Interviewer: The surface this antibody Fv covers is mainly the helices and loops near the N-terminus of a bacterial DUF5615 domain-containing protein.

The target is: MNYQKLDAGLAIALNEIENPEEPSLVVFVHTNSPLDADKITFLESFGITGVTEGKDIFTATLSVNAISELSQQPWVQYLKLSQKLRLINR

The starting design is: VH: EVQLVQSGAEVKKPGESLKISCKGSGYTFTDHYIGWVRQMPGKGLEWMGMINPKSGDAYYSEKFKVQVTISADKSISTAYLQWSSLKASDTAMYYCARVGSKSPGEFDYWGQGTLVTVSS VL: DIVMTQTPLSLSVTPGQPASISCRSSQSLLNPIGRNLLHWYLQKPGQSPQLLIYEASNRASGVPDRFSGSGSGTDFTLKISRVEAEDVGVYYCMQAYRTPYTFGQGTKVEIK

The predicted pose of the binder on its target:
């Protein structure tokens, strides 16, 4: 986990997750550069689909472990919790 | 060398506004949250809130969230703590502190403090 | 809010003797990836606070090895193996598990 890339709201929300392997948090992912085919292939290995090439931000439902892996990728700039889906999951 | 330099001491009357500053140097300002900590005379430390200078998103303790505004101007590497209407109970030392790269809330460097005195 | 309780609130120590400070949280600070989000700070007289220990047991840069932290979950301890005159001040634990971040009441350490 590279906490320097996590928004504080996300770092706090992940603390309350019981199963770190189960997708449970909706996250905005900001990238340093537009997504290409290699990055999309990487995301698909986590079950993340429907992400558009050429974007530098996307939304995905992630496990704590997936958040940790993404935070370590050089092309990932920063991760932020989606406020909308947190309210739905109450 | 990492430094946080705060604005000077303030003497104010109840009802007046105030904006105090915290200027960061010796590091990439937008890579680190800046937190604000209050210490009332003879008392312990209280976390007031923090800001991500990259996004401008601020997080507040419920106790302070209607009383103060936390902001940053990343173009001049400066964070701010602001009151629209000071109360005598706002008399305290106010510290800014940087969150390091190791852990959430790991305040690794601190400003020298700004003493705010509010009296009639 | 997570309540942090320090004991003792005051400690008077003969130089060269050990000191131990307890910090207890009202809920576990151990997160799902096995990290304890508990930090220790020292505020020397007339100074700003300084980071001493992060995540229960890791010494911050420049902190002497006579300082050690231990514990997990709800119970944490700061130890000074041999207290020196420069160690005088108020020691605070702080949780960073959930906002608002909260400090313990502080433990004032004095030399006899």
């Amino acid at each position: 986990m590279n906490y320097q890339k996590l928004d504080a709201g996300l770092a706090i929300a992940l603390n309350e997750i019981e199963n770190p392997e189960e997708p449970s948090l909706v996250v905005f992912v900001h990238t340093n550069s537009p997504l290409d085919a290699d990055k999309i292939t990487f995301l698909e290995s986590f079950g993340i689909t429907g992400v558009t090439e050429g974007k530098d931000i996307f939304t995905a439902t992630l496990s704590v472990n997936a958040i940790s892996e993404l935070s370590q990728q050089p092309w990932v700039q920063y991760l932020k919790l989606s406020q909308k889906l947190r309210l739905i999951n109450r | 060398e990492v430094q946080l330099v705060q604005s000077g001491a303030e003497v104010k009357k109840p009802g007046e506004s105030l904006k105090i500053s915290c200027k960061g140097s010796g590091y990439t300002f937008t890579d680190h949250y800046i937190g604000w900590v209050r210490q009332m005379p003879g008392k312990g430390l209280e976390w007031m809130g923090m800001i991500n200078p990259k996004s401008g998103d601020a997080y507040y303790s419920e106790k302070f969230k209607v009383q103060v505004t936390i902001s940053a101007d990343k173009s001049i590497s400066t964070a701010y703590l602001q009151w629209s209407s000071l109360k005598a109970s706002d008399t305290a030392m106010y510290y800014c502190a940087r969150v390091g790269s190791k852990s959430p809330g790991e305040f690794d460097y601190w400003g020298q403090g700004t003493l705010v005195t509010v009296s009639s | 809010d997570i309540v942090m309780t320090q004991t003792p609130l005051s400690l008077s120590v003969t130089p060269g003797q050990p000191a131990s400070i307890s910090c207890r949280s009202s809920q576990s600070l151990l997160n799902p990836i096995g990290r304890n989000l508990l930090h220790w700070y020292l505020q020397k007289p007339g100074q700003s606070p300084q980071l001493l220990i992060y995540e229960a047991s890791n010494r911050a840069s420049g902190v002497p090895d006579r300082f050690s932290g231990s514990g997990s979950g709800t119970d944490f301890t700061l130890k000074i193996s041999r207290v020196e005159a420069e160690d005088v001040g108020v020691y605070y634990c702080m949780q960073a598990y959930r906002t608002p971040y909260t400090f313990g009441q502080g433990t004032k350490v004095e030399i006899k």

How do we read the results?

Designer: Every structure and binding outcome here is computed, not measured. H: and L: mark the antibody's heavy and light chains, numbered sequentially; target residues have no prefix. Each step is compared with the reference, the best design so far.

Interviewer: What comes of H:Tyr33→Arg, H:Ser101→Asn, L:Ile33→Leu and L:Asn58→Lys?

Designer: That variant is predicted to bind much more weakly. In the reference, H:Tyr33 lies against Asp7 and Ala8 and hydrogen-bonds to both, H:Ser101 touches Gln4, L:Ile33 touches Met1, and L:Asn58 has no consistent partner. The variant cannot be placed reliably, and this step singles out no mutation.

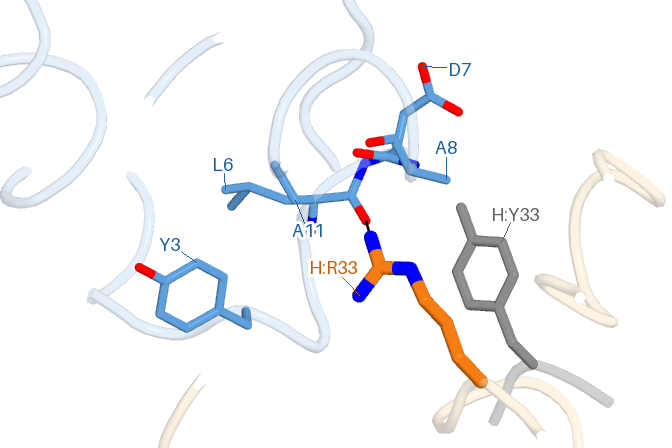
H:Tyr33→Arg near Asp7 and Ala8, with the old side chain gray, the new one orange and target residues blue. These views use one predicted model apiece and draw its polar contacts as dashes; the discussion ignores those that don't recur across predictions.

Interviewer: And L:Tyr97→Arg?

Designer: It is computed to be strongly unfavorable. This CDR-L3 tyrosine rests on Asn15 and hydrogen-bonds with it. Losing the ring's packing may matter here, but no dependable structure emerges.

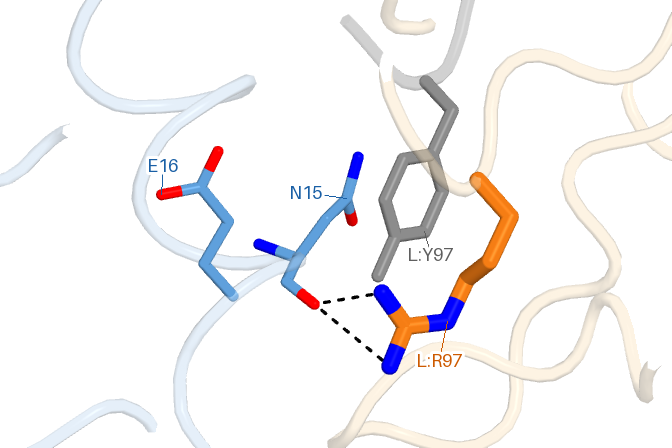
L:Tyr97→Arg beside Asn15 and Glu16.

Interviewer: What about H:Ser103→Lys, in CDR-H3?

Designer: Predicted binding is much weaker. The serine only grazes Tyr3, and the variant's placement is uncertain, so the contacts offer no explanation.

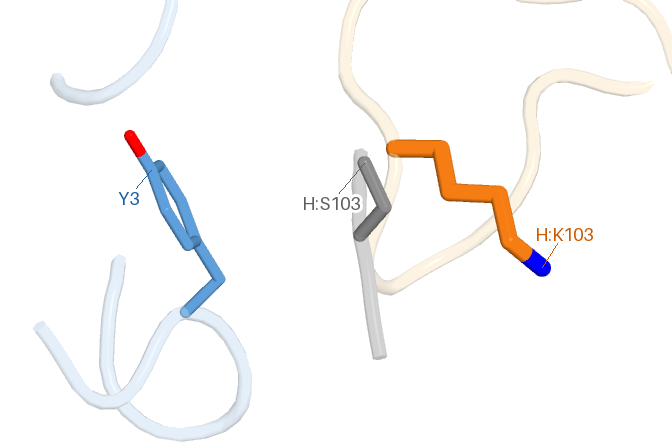
H:Ser103→Lys beside Tyr3.

Interviewer: What does H:Tyr33→Arg do alone?

Designer: It is computed to be highly unfavorable, with no reliable pose. Arginine could in principle pair with Asp7, but this CDR-H1 position seems to suit a flat ring with a hydrogen-bonding hydroxyl.

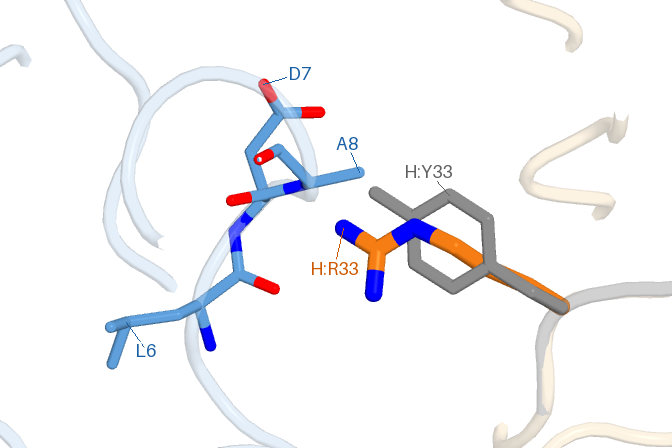
H:Tyr33→Arg laid onto the reference pose, near Leu6, Asp7 and Ala8.

Interviewer: And L:Tyr97→Phe?

Designer: This is predicted to bind more tightly and becomes the reference. Phenylalanine keeps the packing on Asn15 and its own backbone's hydrogen bond to it. The hydroxyl's bond to the Asn15 backbone goes, apparently at little cost. Meanwhile L:Pro32 gains contact with Ile17 and Pro20, which may explain the improvement.

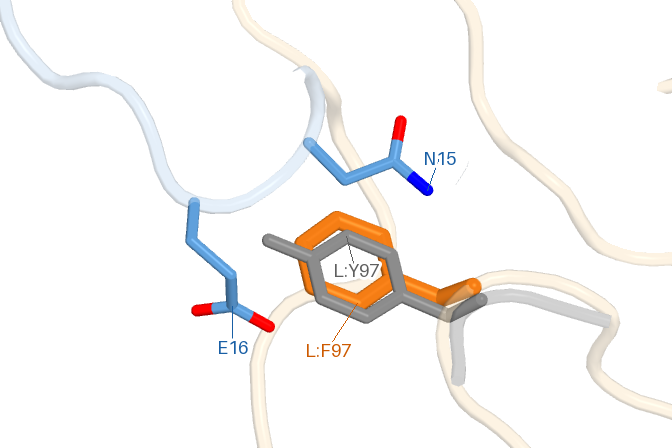
L:Tyr97→Phe beside Asn15 and Glu16.

Interviewer: How does H:Ser103→Lys fare on this reference?

Designer: It is again predicted to bind far more weakly. The lysine finds no stable partner where serine brushes Tyr3, and H:Tyr59 loses its hydrogen bond to the Gly9 backbone.

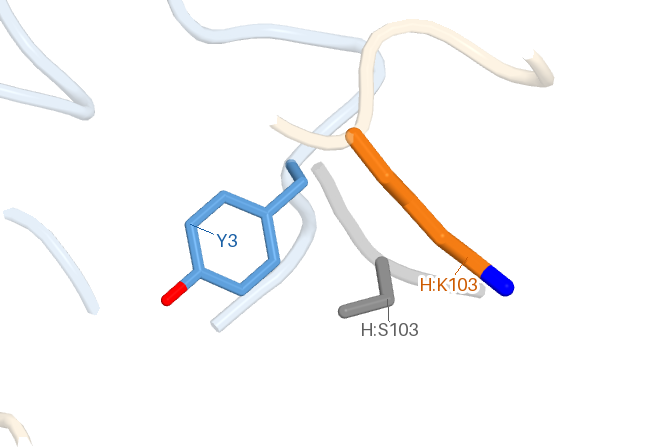
H:Ser103→Lys near Tyr3.

Interviewer: And its neighbor, H:Pro104→Ser?

Designer: The change is computed to be very unfavorable. Proline sits against Tyr3 and restricts the backbone, so serine may sacrifice both packing and loop shape, though there is no trustworthy pose to check.

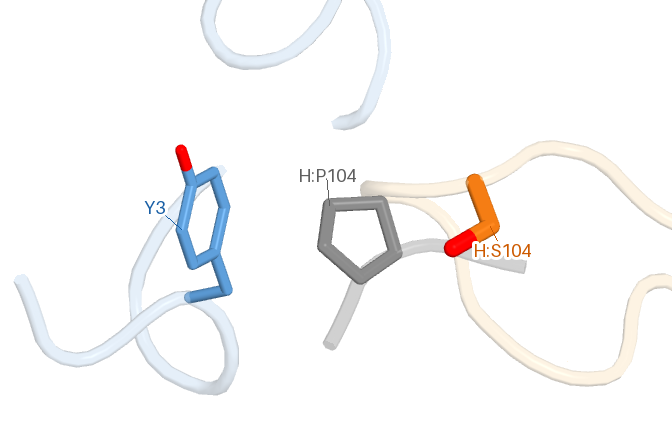
H:Pro104→Ser beside Tyr3.

Interviewer: What about H:Asn52→Asp, H:Ser103→Lys, L:Phe97→Arg and L:Arg98→Lys together?

Designer: The combination is predicted to bind more tightly, and all four carry forward. L:Arg97 trades the ring's packing on Asn15 for hydrogen bonds to the Asn15 and Ile17 backbones and a salt bridge with Glu18. L:Lys98 lies along Glu16 and pairs with Glu18, replacing the arginine's salt bridge to Glu16. H:Lys103 settles against Tyr3, and H:Asp52 touches Ala8 where asparagine bonds to Tyr78.

Elsewhere, H:Met50 and H:Tyr59 gain packing on Ile12, while hydrogen bonds to Asp7 and a salt bridge to Lys80 disappear. Arginine at L:97 and lysine at H:103 each fare badly as lone additions, so their value appears to depend on their surroundings.

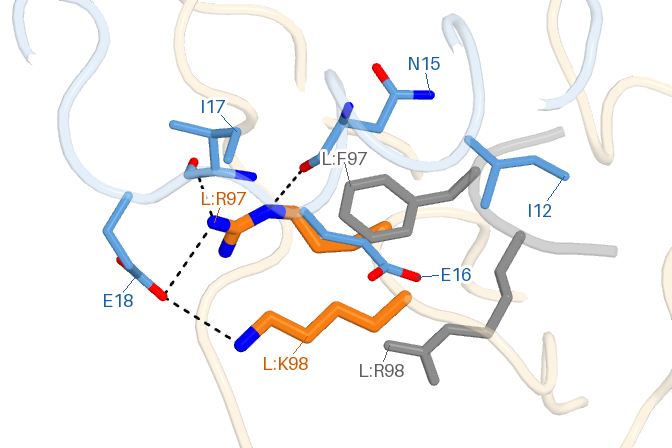
L:Phe97→Arg and L:Arg98→Lys near Asn15, Glu16, Ile17 and Glu18.

Interviewer: What follows from H:Tyr59→Gln, L:Arg97→Gln, L:Lys98→His and L:Tyr101→Trp?

Designer: Much weaker binding is predicted. The set removes the ring covering Ala8, Gly9 and Ile12, replaces both positive partners of Glu18, and enlarges a residue that skims Ile12. Any of these could contribute; the new contacts are unresolved.

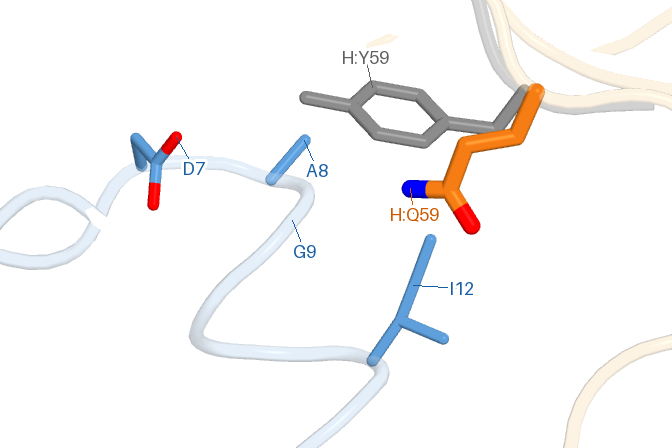
H:Tyr59→Gln laid onto the reference pose, near Ala8, Gly9 and Ile12.

Interviewer: And H:Asp52→Tyr, H:Ser101→Asn, L:Thr99→Arg and L:Tyr101→Arg?

Designer: Together they are computed to be unfavorable. Both arginines form salt bridges with Glu16, replacing the threonine's hydrogen bonds. H:Tyr52 spreads over Asp7, Ala8 and Gly9, and H:Asn101 reaches Ala8. But the pose shifts, and H:Tyr33 loses its bonds to the Leu6 and Ala8 backbones, which may outweigh the new contacts.

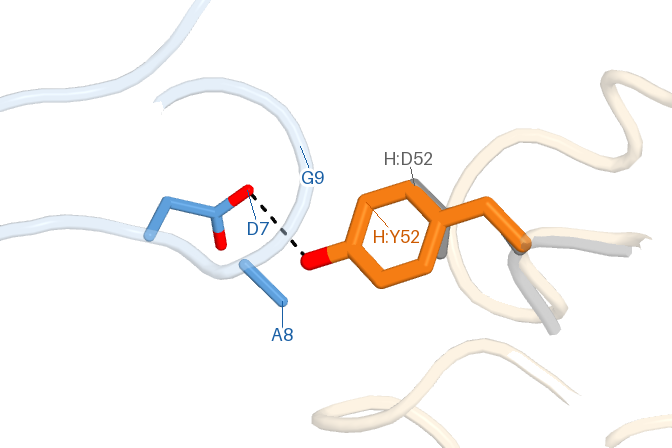
H:Asp52→Tyr near Asp7, Ala8 and Gly9, with the old binder laid onto the new pose.

Interviewer: What happens with H:Lys103→Ser?

Designer: The reversion is predicted to bind far more weakly. Serine hardly reaches Tyr3, and although H:Pro104 picks up that contact, H:Lys102 loses Gln4, L:Pro32 loses Pro20, and L:Arg97 loses its bond to Ile17. This isolates the lysine as important in this background, perhaps because it steadies the whole pose.

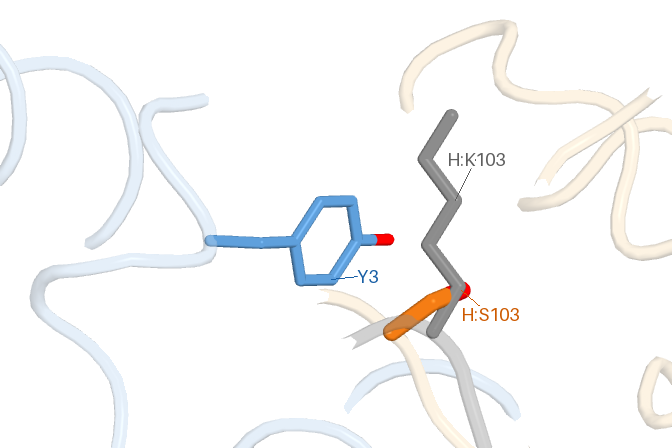
H:Lys103→Ser beside Tyr3.

Interviewer: How about L:Pro32→Gly, L:Arg35→Lys, L:Ala96→Phe and L:Arg97→Asn?

Designer: This set is predicted to bind more weakly. Glycine makes a backbone hydrogen bond with Ile17 but gives up proline's packing on Leu14, Asn15, Ile17, Pro20 and Val64. L:Phe96 and L:Asn97 bond with Asn15, and L:Lys35 has no lasting contact. Both salt bridges to Glu18 vanish, so lost packing and lost charge pairing are both plausible causes.

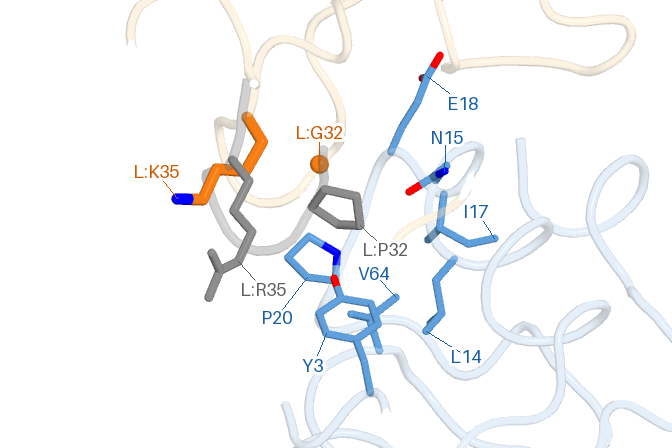
L:Pro32→Gly and L:Arg35→Lys with Tyr3, Leu14, Ile17, Pro20 and Val64.

Interviewer: And L:Arg35→Phe?

Designer: Predicted binding is about the same, so the reference stays. Either side chain only brushes Tyr3, suggesting a peripheral position. H:Asp52 loses its contact with Ala8 without evident cost.

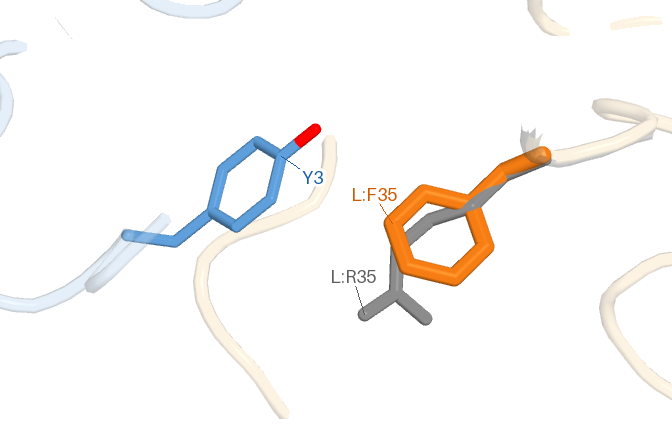
L:Arg35→Phe beside Tyr3.

Interviewer: What does L:Pro32→Leu do?

Designer: It is computed to be strongly unfavorable. Leucine still reaches Ile17, Pro20 and Val64, but not Leu14 or Asn15. Despite some heavy-chain gains, L:Asn31 loses its bond to Asn15, L:Arg97 its bond to Ile17, and L:Lys98 its salt bridge. Hydrophobicity alone seems no substitute for proline's shape.

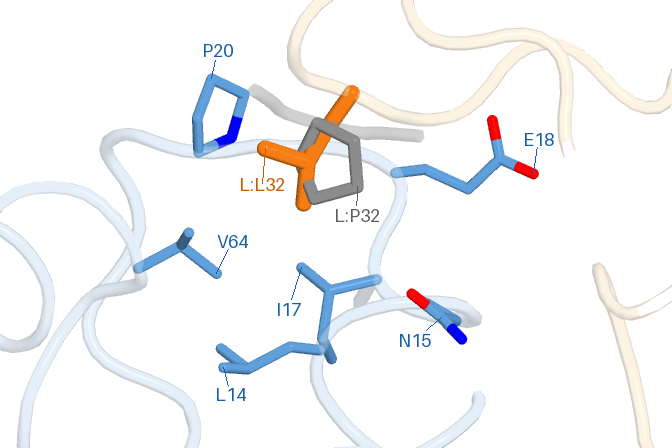
L:Pro32→Leu among Leu14, Asn15, Ile17, Pro20 and Val64.

Interviewer: And L:Pro32→Ala?

Designer: Alanine is predicted to bind more weakly, though the drop is smaller than leucine's. It keeps only Ile17 and Pro20, and L:Thr99 loses a hydrogen bond to Glu16. A small residue may underfill the patch while disturbing its neighbors less.

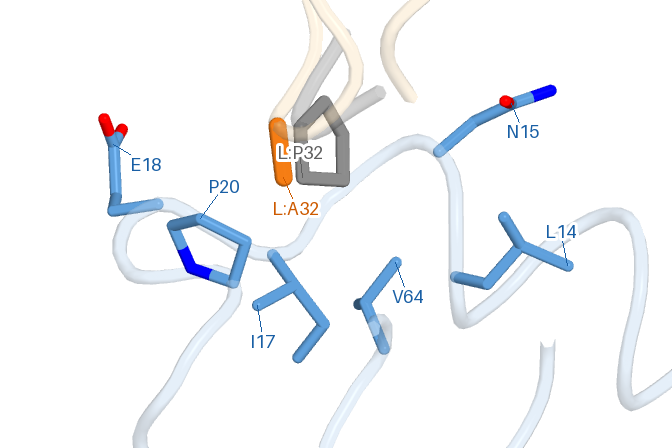
L:Pro32→Ala among Leu14, Asn15, Ile17, Pro20 and Val64.

Interviewer: What about H:Asp52→Asn, H:Pro104→Gly, H:Phe107→Leu and L:Arg97→Tyr?

Designer: They are computed to be very unfavorable, and the complex cannot be modeled with confidence. In the reference, H:Asp52 touches Ala8, H:Pro104 covers Ala11 and Ile12, and H:Phe107 has no regular target contact. Glycine may loosen CDR-H3, and tyrosine cannot reproduce the salt bridge to Glu18, but the effects are not separated.

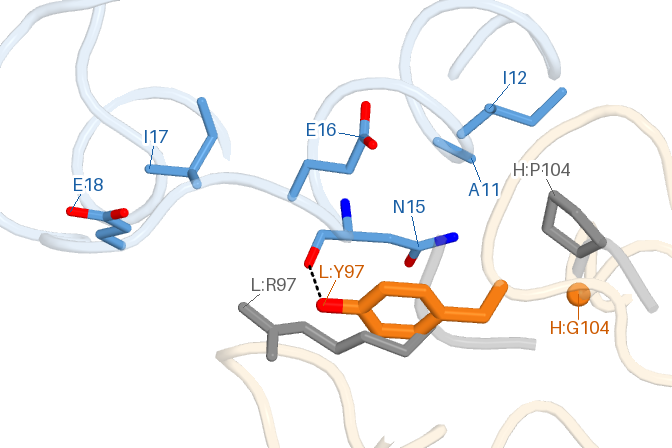
L:Arg97→Tyr and H:Pro104→Gly with Ala11, Ile12, Asn15 and Glu18.

Interviewer: Which design is best overall?

Designer: The one carrying H:Asn52→Asp, H:Ser103→Lys, L:Tyr97→Arg and L:Arg98→Lys. It is predicted to bind much more tightly than the start, with moderate confidence in the modeled interface.

Its sequence is: VH: EVQLVQSGAEVKKPGESLKISCKGSGYTFTDHYIGWVRQMPGKGLEWMGMIDPKSGDAYYSEKFKVQVTISADKSISTAYLQWSSLKASDTAMYYCARVGSKKPGEFDYWGQGTLVTVSS VL: DIVMTQTPLSLSVTPGQPASISCRSSQSLLNPIGRNLLHWYLQKPGQSPQLLIYEASNRASGVPDRFSGSGSGTDFTLKISRVEAEDVGVYYCMQARKTPYTFGQGTKVEIK

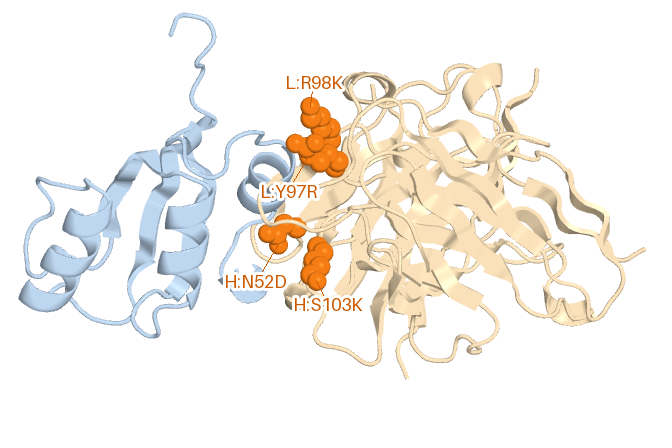
The final complex, with the target pale blue, the binder pale orange and side chains that differ from the start as orange spheres.

Interviewer: So what does this target want from a binder?

Designer: The predictions favor tyrosine at H:33, bonding to the Leu6 and Ala8 backbones, and probably at H:59, over Gly9 and Ile12. They favor compact, rigid prolines at L:32, against Leu14, Ile17, Pro20 and Val64, and at H:104, against Ala11 and Ile12. Around Asn15, Glu16 and Glu18, they favor hydrogen bonds from L:Asn31 and L:Thr99 and positive side chains at L:97 and L:98. Those charges come as a set with H:Asp52 and with H:Lys103 on Tyr3.

They argue against arginine at H:33, replacing either proline, adding L:Arg97 or H:Lys103 alone, and gaining salt bridges at the price of established backbone hydrogen bonds.